Engineer: How does a binder grip a patch where acidic side chains, an exposed leucine and basic residues sit close together? That is the problem on the thiosulfate sulfurtransferase GlpE from Staphylococcaceae.

The target sequence is: MDINISQIDTVQKDDNSVIIDVRETDELELTGFLPGAVHYPMSTFNLDESSLDKDKSYYLVCKAGGRSKRVQEYMQSHGYEAHNVEGGMMEYTGPRNYIR

The starting minibinder, 94 residues long, is: QADPLGLSPEERERVRRVLAKPVVGAEEARALAYRLLRSFLRAYRRVRGRPEGGPLMRLFRRLMYALARRADPSVVPEIREVYMEADRASADFD

Structure prediction before any mutation:
Amino acid sequence: MDINISQIDTVQKDDNSVIIDVRETDELELTGFLPGAVHYPMSTFNLDESSLDKDKSYYLVCKAGGRSKRVQEYMQSHGYEAHNVEGGMMEYTGPRNYIR
Amino acid sequence: QADPLGLSPEERERVRRVLAKPVVGAEEARALAYRLLRSFLRAYRRVRGRPEGGPLMRLFRRLMYALARRADPSVVPEIREVYMEADRASADFD
């Protein structure tokens, strides 16, 4: 089940949930990213080369929810529990970390 | 390649020269950031909802990233705010 970015703090507190930011590196440097998120760009996203644990719940984040929806569908078709985060970073109002 | 931002050859050379500096001073970096924002917004109106929007956004992001990395640290937060204004205005380029 997909969620809205307004619910993301509940996900951040859940030890069985993993937030993946699928944006490109320069986007993260310019806008920041969610504390605790794993960065895995959609452009190189590959489940066969990943160490992603199938027992975890994944929450995919991008700018507005479009790219992350595509990754969510890809992960779900491969047996992962994956949720899209609607609204994305564009609607996020909380604290951000920066790469540099 | 065509210039998605619609900058003249003279403007493109000026941008190149500023971004070639190892450090760009705060006032100069601020001025370039807002110039690029204005160009982006003008170009975006021409290409919103069309495939040309992708190359436009990628070029703009690349230039703003290059600027942020070279700018006086005191102005980097403002450069990020300028980028986020464009990012919000172009939500259809997710």
């Amino acid at each position: 089940m997909d969620i809205n970015i307004s619910q993301i703090d509940t996900v951040q507190k859940d030890d069985n949930s993993v937030i993946i930011d699928v944006r490109e590196t320069d986007e993260l440097e310019l806008t920041g990213f969610l504390p605790g998120a794993v960065h895995y760009p959609m452009s190189t996203f590959n489940l066969d080369e990943s160490s992603l644990d199938k027992d975890k719940s994944y929450y995919l984040v991008c700018k507005a929810g479009g790219r992350s929806k595509r990754v969510q569908e890809y992960m779900q078709s491969h047996g992962y529990e994956a949720h899209n985060v609607e609204g994305g970073m564009m609607e996020y109002t909380g604290p951000r970390n920066y790469i540099r | 390649q065509a210039d998605p931002l619609g900058l003249s050859p003279e403007e493109r050379e000026r941008v190149r020269r500023v971004l070639a500096k190892p450090v760009v001073g705060a006032e100069e970096a601020r001025a370039l950031a807002y110039r690029l924002l204005r160009s982006f917004l003008r170009a975006y109106r021409r290409v919103r909802g069309r495939p040309e929007g992708g190359p436009l956004m990628r070029l703009f992001r690349r230039l703003m990233y290059a600027l942020a990395r070279r700018a006086d640290p005191s102005v980097v937060p403002e450069i990020r705010e300028v980028y986020m204004e464009a990012d919000r205005a172009s939500a259809d380029f997710d």

Analyst: It has to match both kinds of charge while covering the nonpolar surface. Every structure and outcome here comes from computational prediction, with nothing measured in a lab.

Engineer: Is M64Y/Y65E/A68V/D94K in the binder good or bad for binding?

Analyst: Very bad, by prediction, with no reliable bound arrangement left. Originally, binder M64 rests on target L30, Y65 lies against target D26 and E29, and the terminal D94 pairs with target R67. Both new charges would face like charges, a plausible cause, though no change is isolated.

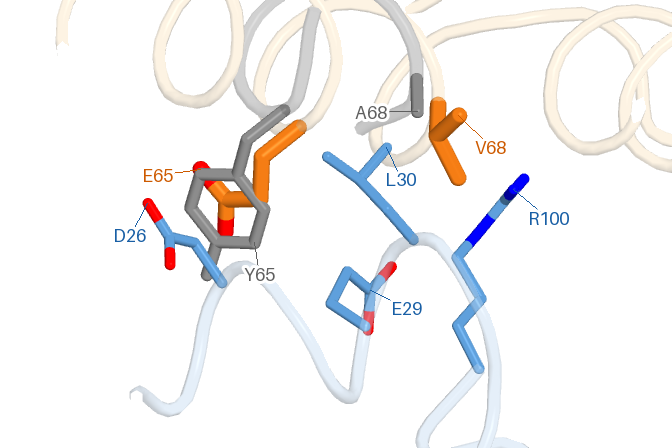
Y65E and A68V are shown near target D26, E29, L30 and R100, with old side chains gray, new ones orange and target residues blue. Only one of the repeated predictions is pictured each time, with dashes for its possible hydrogen bonds; the text counts only contacts that most of the models share.

Engineer: Does R61K/M64T/Y65E/A68E strengthen or weaken the complex?

Analyst: It greatly weakens the predicted complex, again leaving the placement uncertain. All four sit on helix 3, where binder R61 forms a salt bridge with target D26. Adding glutamates opposite an acidic stretch may cause repulsion.

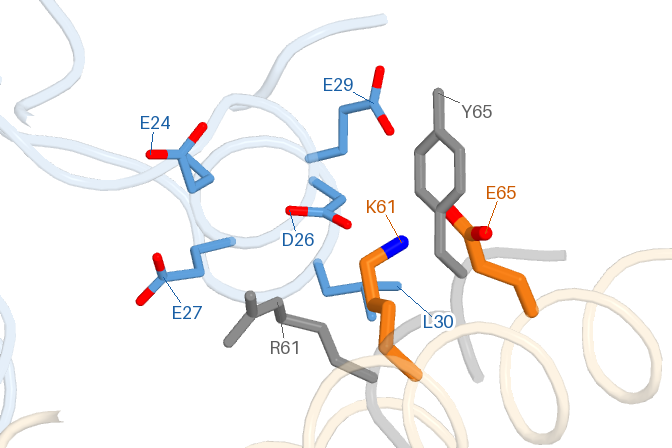
R61K and Y65E appear with target E24, D26, E27, E29 and L30.

Engineer: Should R80N/F93H go into affinity maturation?

Analyst: No, it is predicted to undermine binding. Binder R80, on helix 4, hydrogen-bonds to the backbone of target E29 and lies against target L30 and Y98. The shorter asparagine keeps only L30. In the binder's tail, histidine loses F93's faint contact with target K63, so either change could contribute.

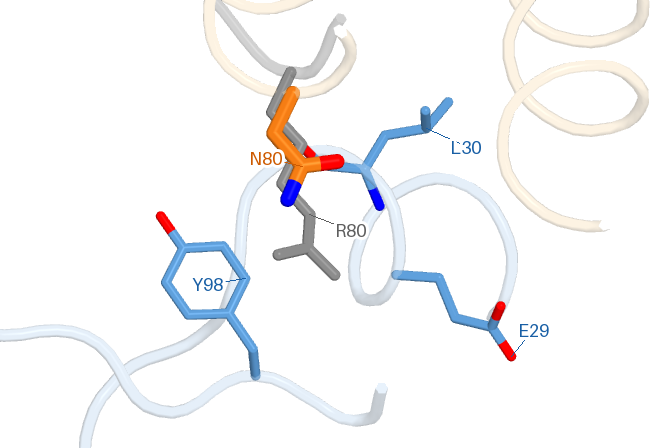
R80N appears with target E29, L30 and Y98.

Engineer: Is Y65A worth synthesizing for tighter binding?

Analyst: Yes, predicted binding improves, and it becomes the running best. The tyrosine lies against target D26 and E29, whereas alanine meets target L30. A methyl group against leucine is a good nonpolar match, which may explain the gain.

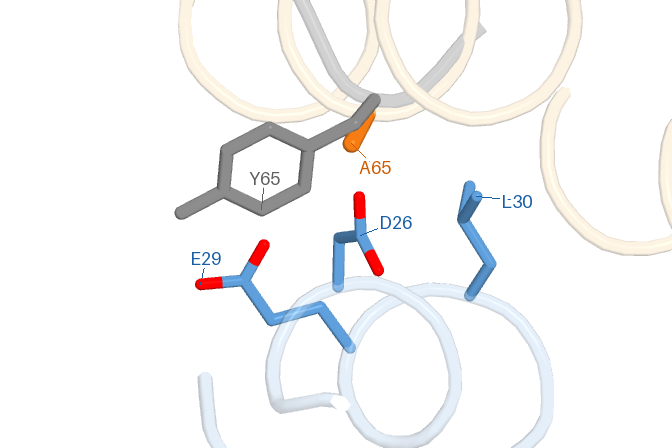
Y65A is shown beside target D26, E29 and L30.

Engineer: On that background, is R80L/F93K good or bad?

Analyst: Very bad, as modelled. Leucine keeps the contacts with target L30 and Y98, but its side chain cannot hydrogen-bond to the target E29 backbone. That loss is a likely cause, although the new lysine, now against target A64, could share the blame.

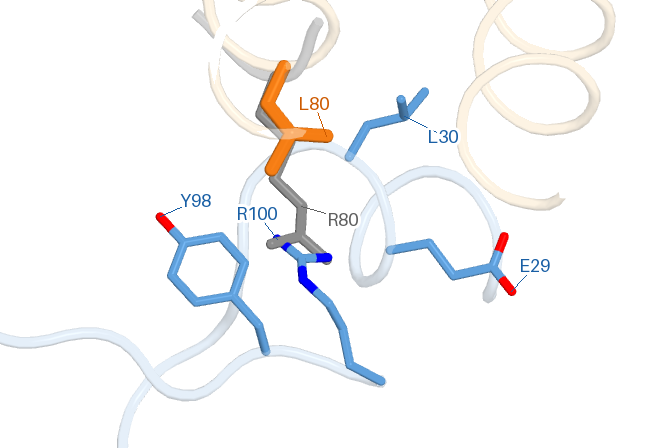
R80L appears with target E29, L30, Y98 and R100.

Engineer: Does A68Y/Y83E/D87E/F93Y strengthen or weaken the complex?

Analyst: It weakens it severely in the prediction, which finds no dependable fit. In the running best, binder Y83 covers target L30 and T31, and binder D87 pairs with target K63. Replacing a ring with a carboxylate beside leucine could be costly, but three other changes come with it.

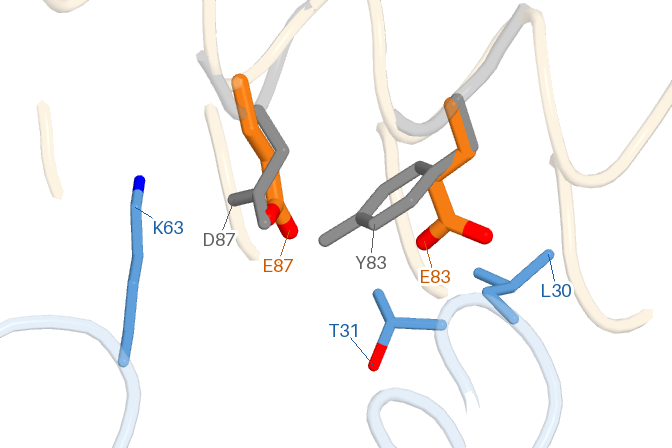
D87E and Y83E are laid onto the earlier design's pose, near target L30, T31 and K63.

Engineer: Should R35L go into the maturation round?

Analyst: It is optional, since predicted binding seems unaffected, and it is not carried forward. Neither side chain at this helix 2 position holds a target contact. Elsewhere, binder M84 leaves target T31 and binder R80 nears target R100, with no evident net cost.

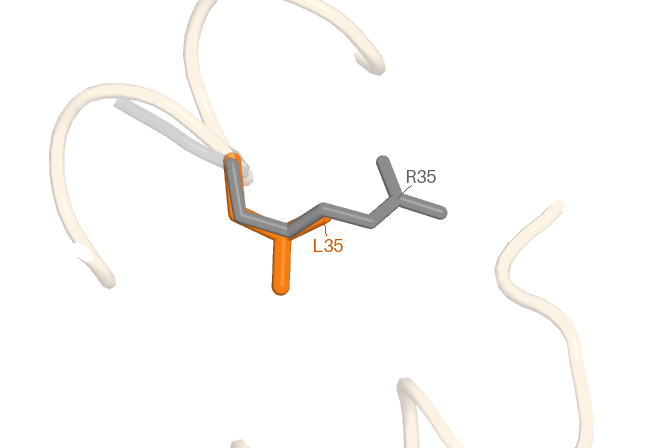
R35L is shown with no target residue close enough to draw.

Engineer: Is the M64L/M84G/D87Y/A91E mutant worth making?

Analyst: No, it is expected to bind worse. Binder L64 still meets target L30, but glycine gives up target T31 and glutamate gives up target M90. Tyrosine keeps a backbone hydrogen bond with target K63 while losing the salt bridge. These losses can't be separated here.

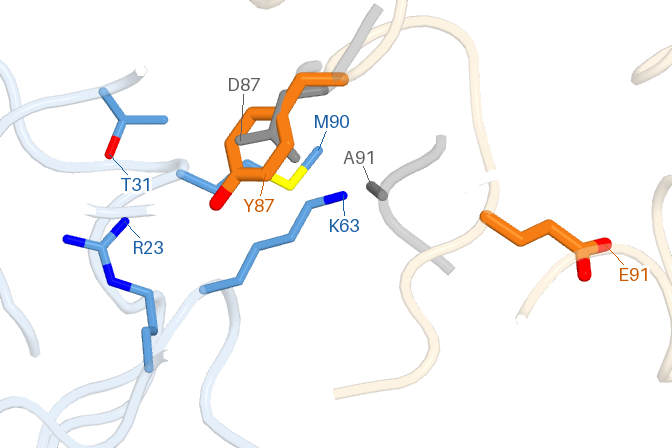
D87Y and A91E appear with target R23, T31, K63 and M90.

Engineer: Good or bad for binding: A65Y/A68L/R69Q/D87E?

Analyst: Neither, by prediction, so the running best stays. Binder Y65 and L68 both reach target E29 and L30, and each adds a hydrogen bond. However, the salt bridges to target E29 and K63 disappear, binder E87 approaches the like-charged target E27, and binder M64 leaves target L30. Gains and losses may cancel.

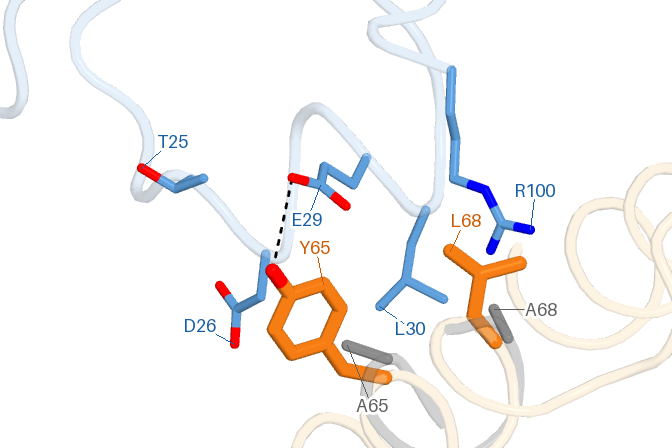
A65Y and A68L appear with target D26, E29, L30 and R100.

Engineer: Does V82I/F93I strengthen or weaken the complex?

Analyst: It strengthens the modelled complex, and both changes carry forward. Where F93 only grazes target K63, I93 makes a backbone hydrogen bond with it, and binder D94 settles against target G66 and R67. Binder position 82 has no lasting contact either way. Better seating of the tail is a reasonable inference.

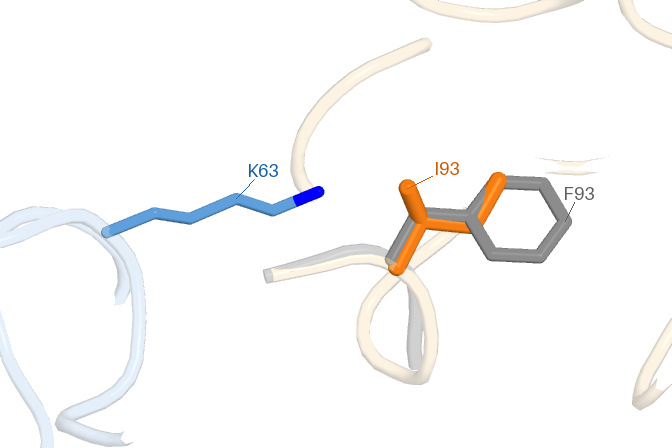
F93I is shown beside target K63.

Engineer: Should R80F go into affinity maturation?

Analyst: No, predicted binding falls sharply. The ring still lies against target L30 and Y98, but arginine's hydrogen bonds to the target backbone, here at E29 and R100, are gone. Binder R61 also loses a salt bridge with target E27. This lone change suggests that nonpolar bulk cannot replace arginine's charged, hydrogen-bonding tip.

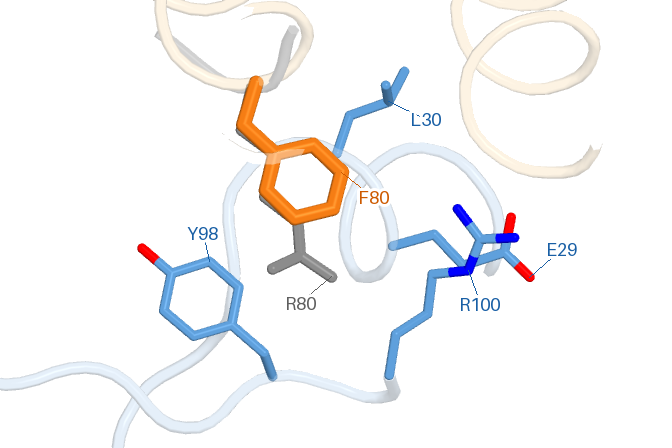
R80F appears with target E29, L30, Y98 and R100.

Engineer: Is A65L/I82V worth synthesizing?

Analyst: Probably not, as computed binding looks unchanged, and neither change is kept. Leucine retains target L30 and adds target D26 and E29, so binder position 65 apparently need not be tiny. Restoring valine, away from the target, hints that F93I matters more in the earlier pair, without proving it.

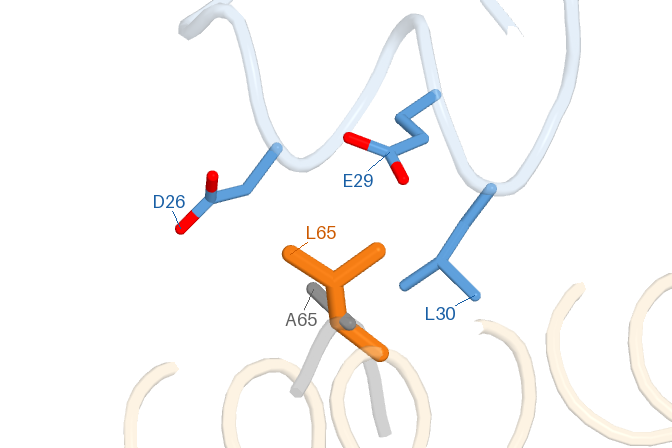
A65L is shown beside target D26, E29 and L30.

Engineer: Is R12A/A68L/D72P/E81R good or bad?

Analyst: Good, by prediction, and this becomes the running best. Binder A68 hardly reaches target L30, while leucine lies against both it and target E29. Binder D94 also gains a hydrogen bond to the target G65 backbone. Fuller coverage of the target helix may help, but the other three changes, despite lacking stable contacts, could act through the fold.

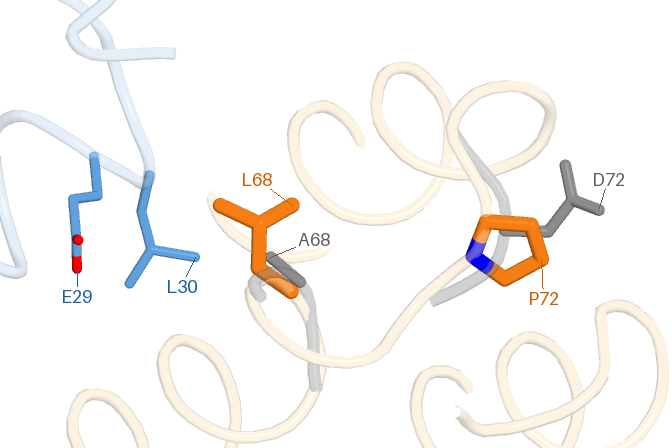
A68L and D72P appear with target E29 and L30.

Engineer: Does G53A/L59A/P73E/M84A strengthen or weaken the complex?

Analyst: It strengthens it in the prediction, and all four carry forward. Binder E73, on helix 4, forms a salt bridge with target R100 that proline cannot, and binder A71 gains a backbone hydrogen bond there. This may outweigh losing the contacts of binder M84 with target T31 and binder S90 with target K63. Binder positions 53 and 59 stay off the interface, and no change is isolated.

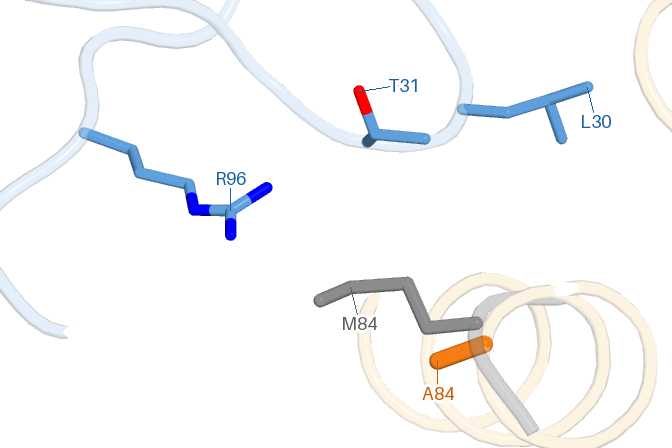
M84A appears with target L30, T31 and R96.

Engineer: Should L68I/A71T/E73W/I93E go into the maturation round?

Analyst: No, it seems to undermine modelled binding. Tryptophan leans on target R100 without pairing its charge, binder I68 loses target E29, and binder E93 loses the backbone bond with target K63. Threonine keeps the bond to target R100. New contacts elsewhere in the tail apparently don't compensate.

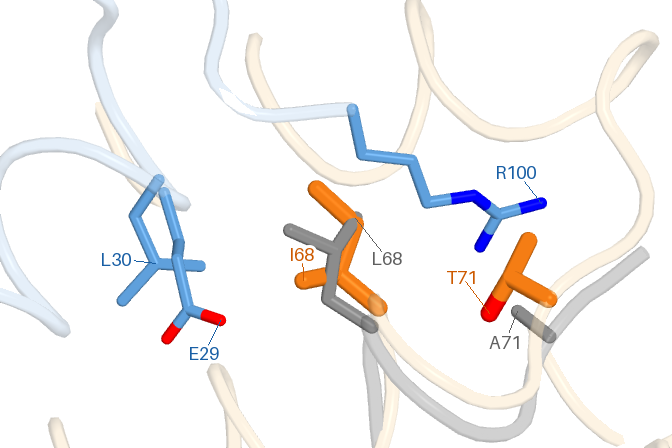
L68I and A71T appear with target E29, L30 and R100.

Engineer: Is the R61H/R70W/Y83L/I93Y mutant worth making?

Analyst: No, it is predicted to bind far worse, with no credible docking. In the running best, binder R61 bridges target D26 and E27, which a shorter, mostly neutral histidine would struggle to do. Binder Y83's ring on target L30 and T31 goes too, so the cause remains open.

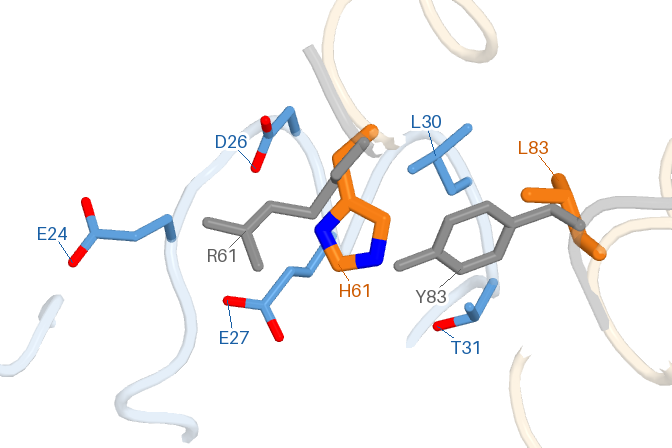
R61H and Y83L appear with target D26, E27, L30 and T31.

Engineer: Good or bad for binding: E73Q/V76Y/A91I/I93L?

Analyst: Bad, as computed. Binder Y76 now touches target R100, and binder I91 touches target K63 and A64. But target R100 loses its salt bridge and backbone bonds while binder R69 brings a like charge close, and binder L93 lets go of target K63. Added packing seems a poor trade for those polar links.

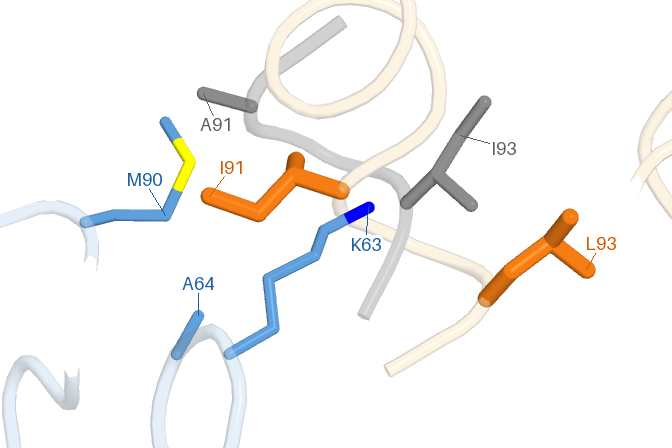
A91I and I93L appear with target K63, A64 and M90.

Engineer: Does M57F/A65G/E73N/R80A strengthen or weaken the complex?

Analyst: It weakens the predicted complex greatly. Binder A80 loses target E29 and Y98 and, like binder G65, only brushes target L30. Asparagine reduces the salt bridge with target R100 to a hydrogen bond, while binder position 57 stays marginal. The result fits the other mutants lacking R80, though several contacts go together.

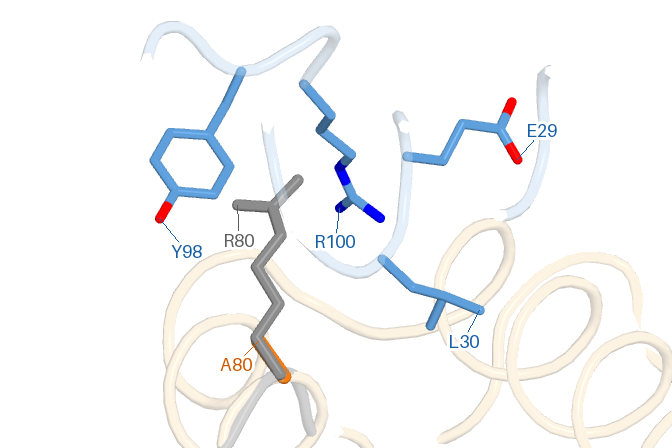
R80A appears with target E29, L30, Y98 and R100.

Engineer: Should R61L/L68K/I93Y/D94F go into affinity maturation?

Analyst: No, predicted binding drops steeply, and no trustworthy complex emerges. Leucine cannot pair with target D26 and E27, and lysine puts a charge beside target L30. Phenylalanine removes the acidic side chain of binder D94, a residue that engages target R67 and the backbone from A64 to R67. Any of these could contribute.

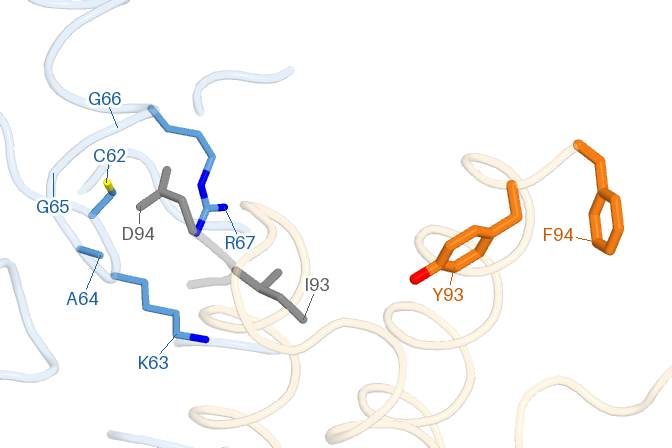
D94F and I93Y are laid onto the earlier design's pose, near target C62 through R67.

Engineer: Which design comes out best overall?

Analyst: The one combining Y65A, V82I/F93I, R12A/A68L/D72P/E81R and G53A/L59A/P73E/M84A. It is predicted to be far better than the start, with a confidently modelled interface.

Its sequence is: QADPLGLSPEEAERVRRVLAKPVVGAEEARALAYRLLRSFLRAYRRVRGRPEAGPLMRAFRRLMAALLRRAPESVVPEIRRIYAEADRASADID

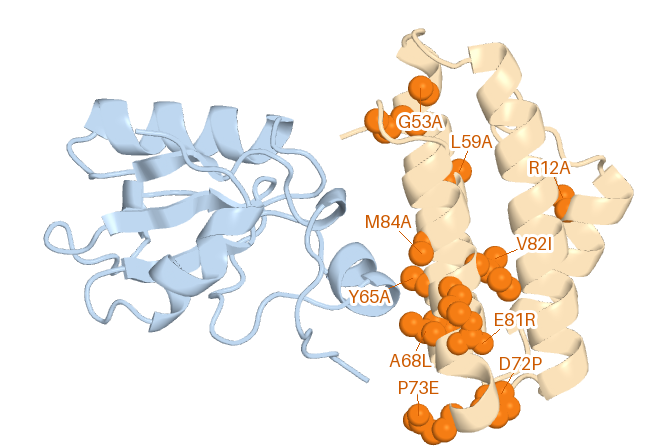
The final complex shows the target in pale blue and the binder in pale orange, with side chains that differ from the start as orange spheres.

Engineer: So what does this target want from a binder?

Analyst: The predictions favor nonpolar cover for target L30, surrounded by matched charges and backbone hydrogen bonds. Binder M64, A65, L68 and Y83 supply the cover, and leucine also seems tolerated at 65. The clearest preference is arginine at binder position 80, which lies against target L30 and Y98 while bonding to the target backbone.

With less certainty, because the changes come in groups, they favor binder R61 facing target D26 and E27, and acidic binder residues E73, D87 and D94 facing target R100, K63 and R67 respectively. Binder R69 pairs with target E29, and isoleucine at 93 appears to help seat the tail. They argue against replacing R80, placing acids on helix 3 opposite the target's acidic stretch, putting new charges against target L30, and trading salt bridges for bulk.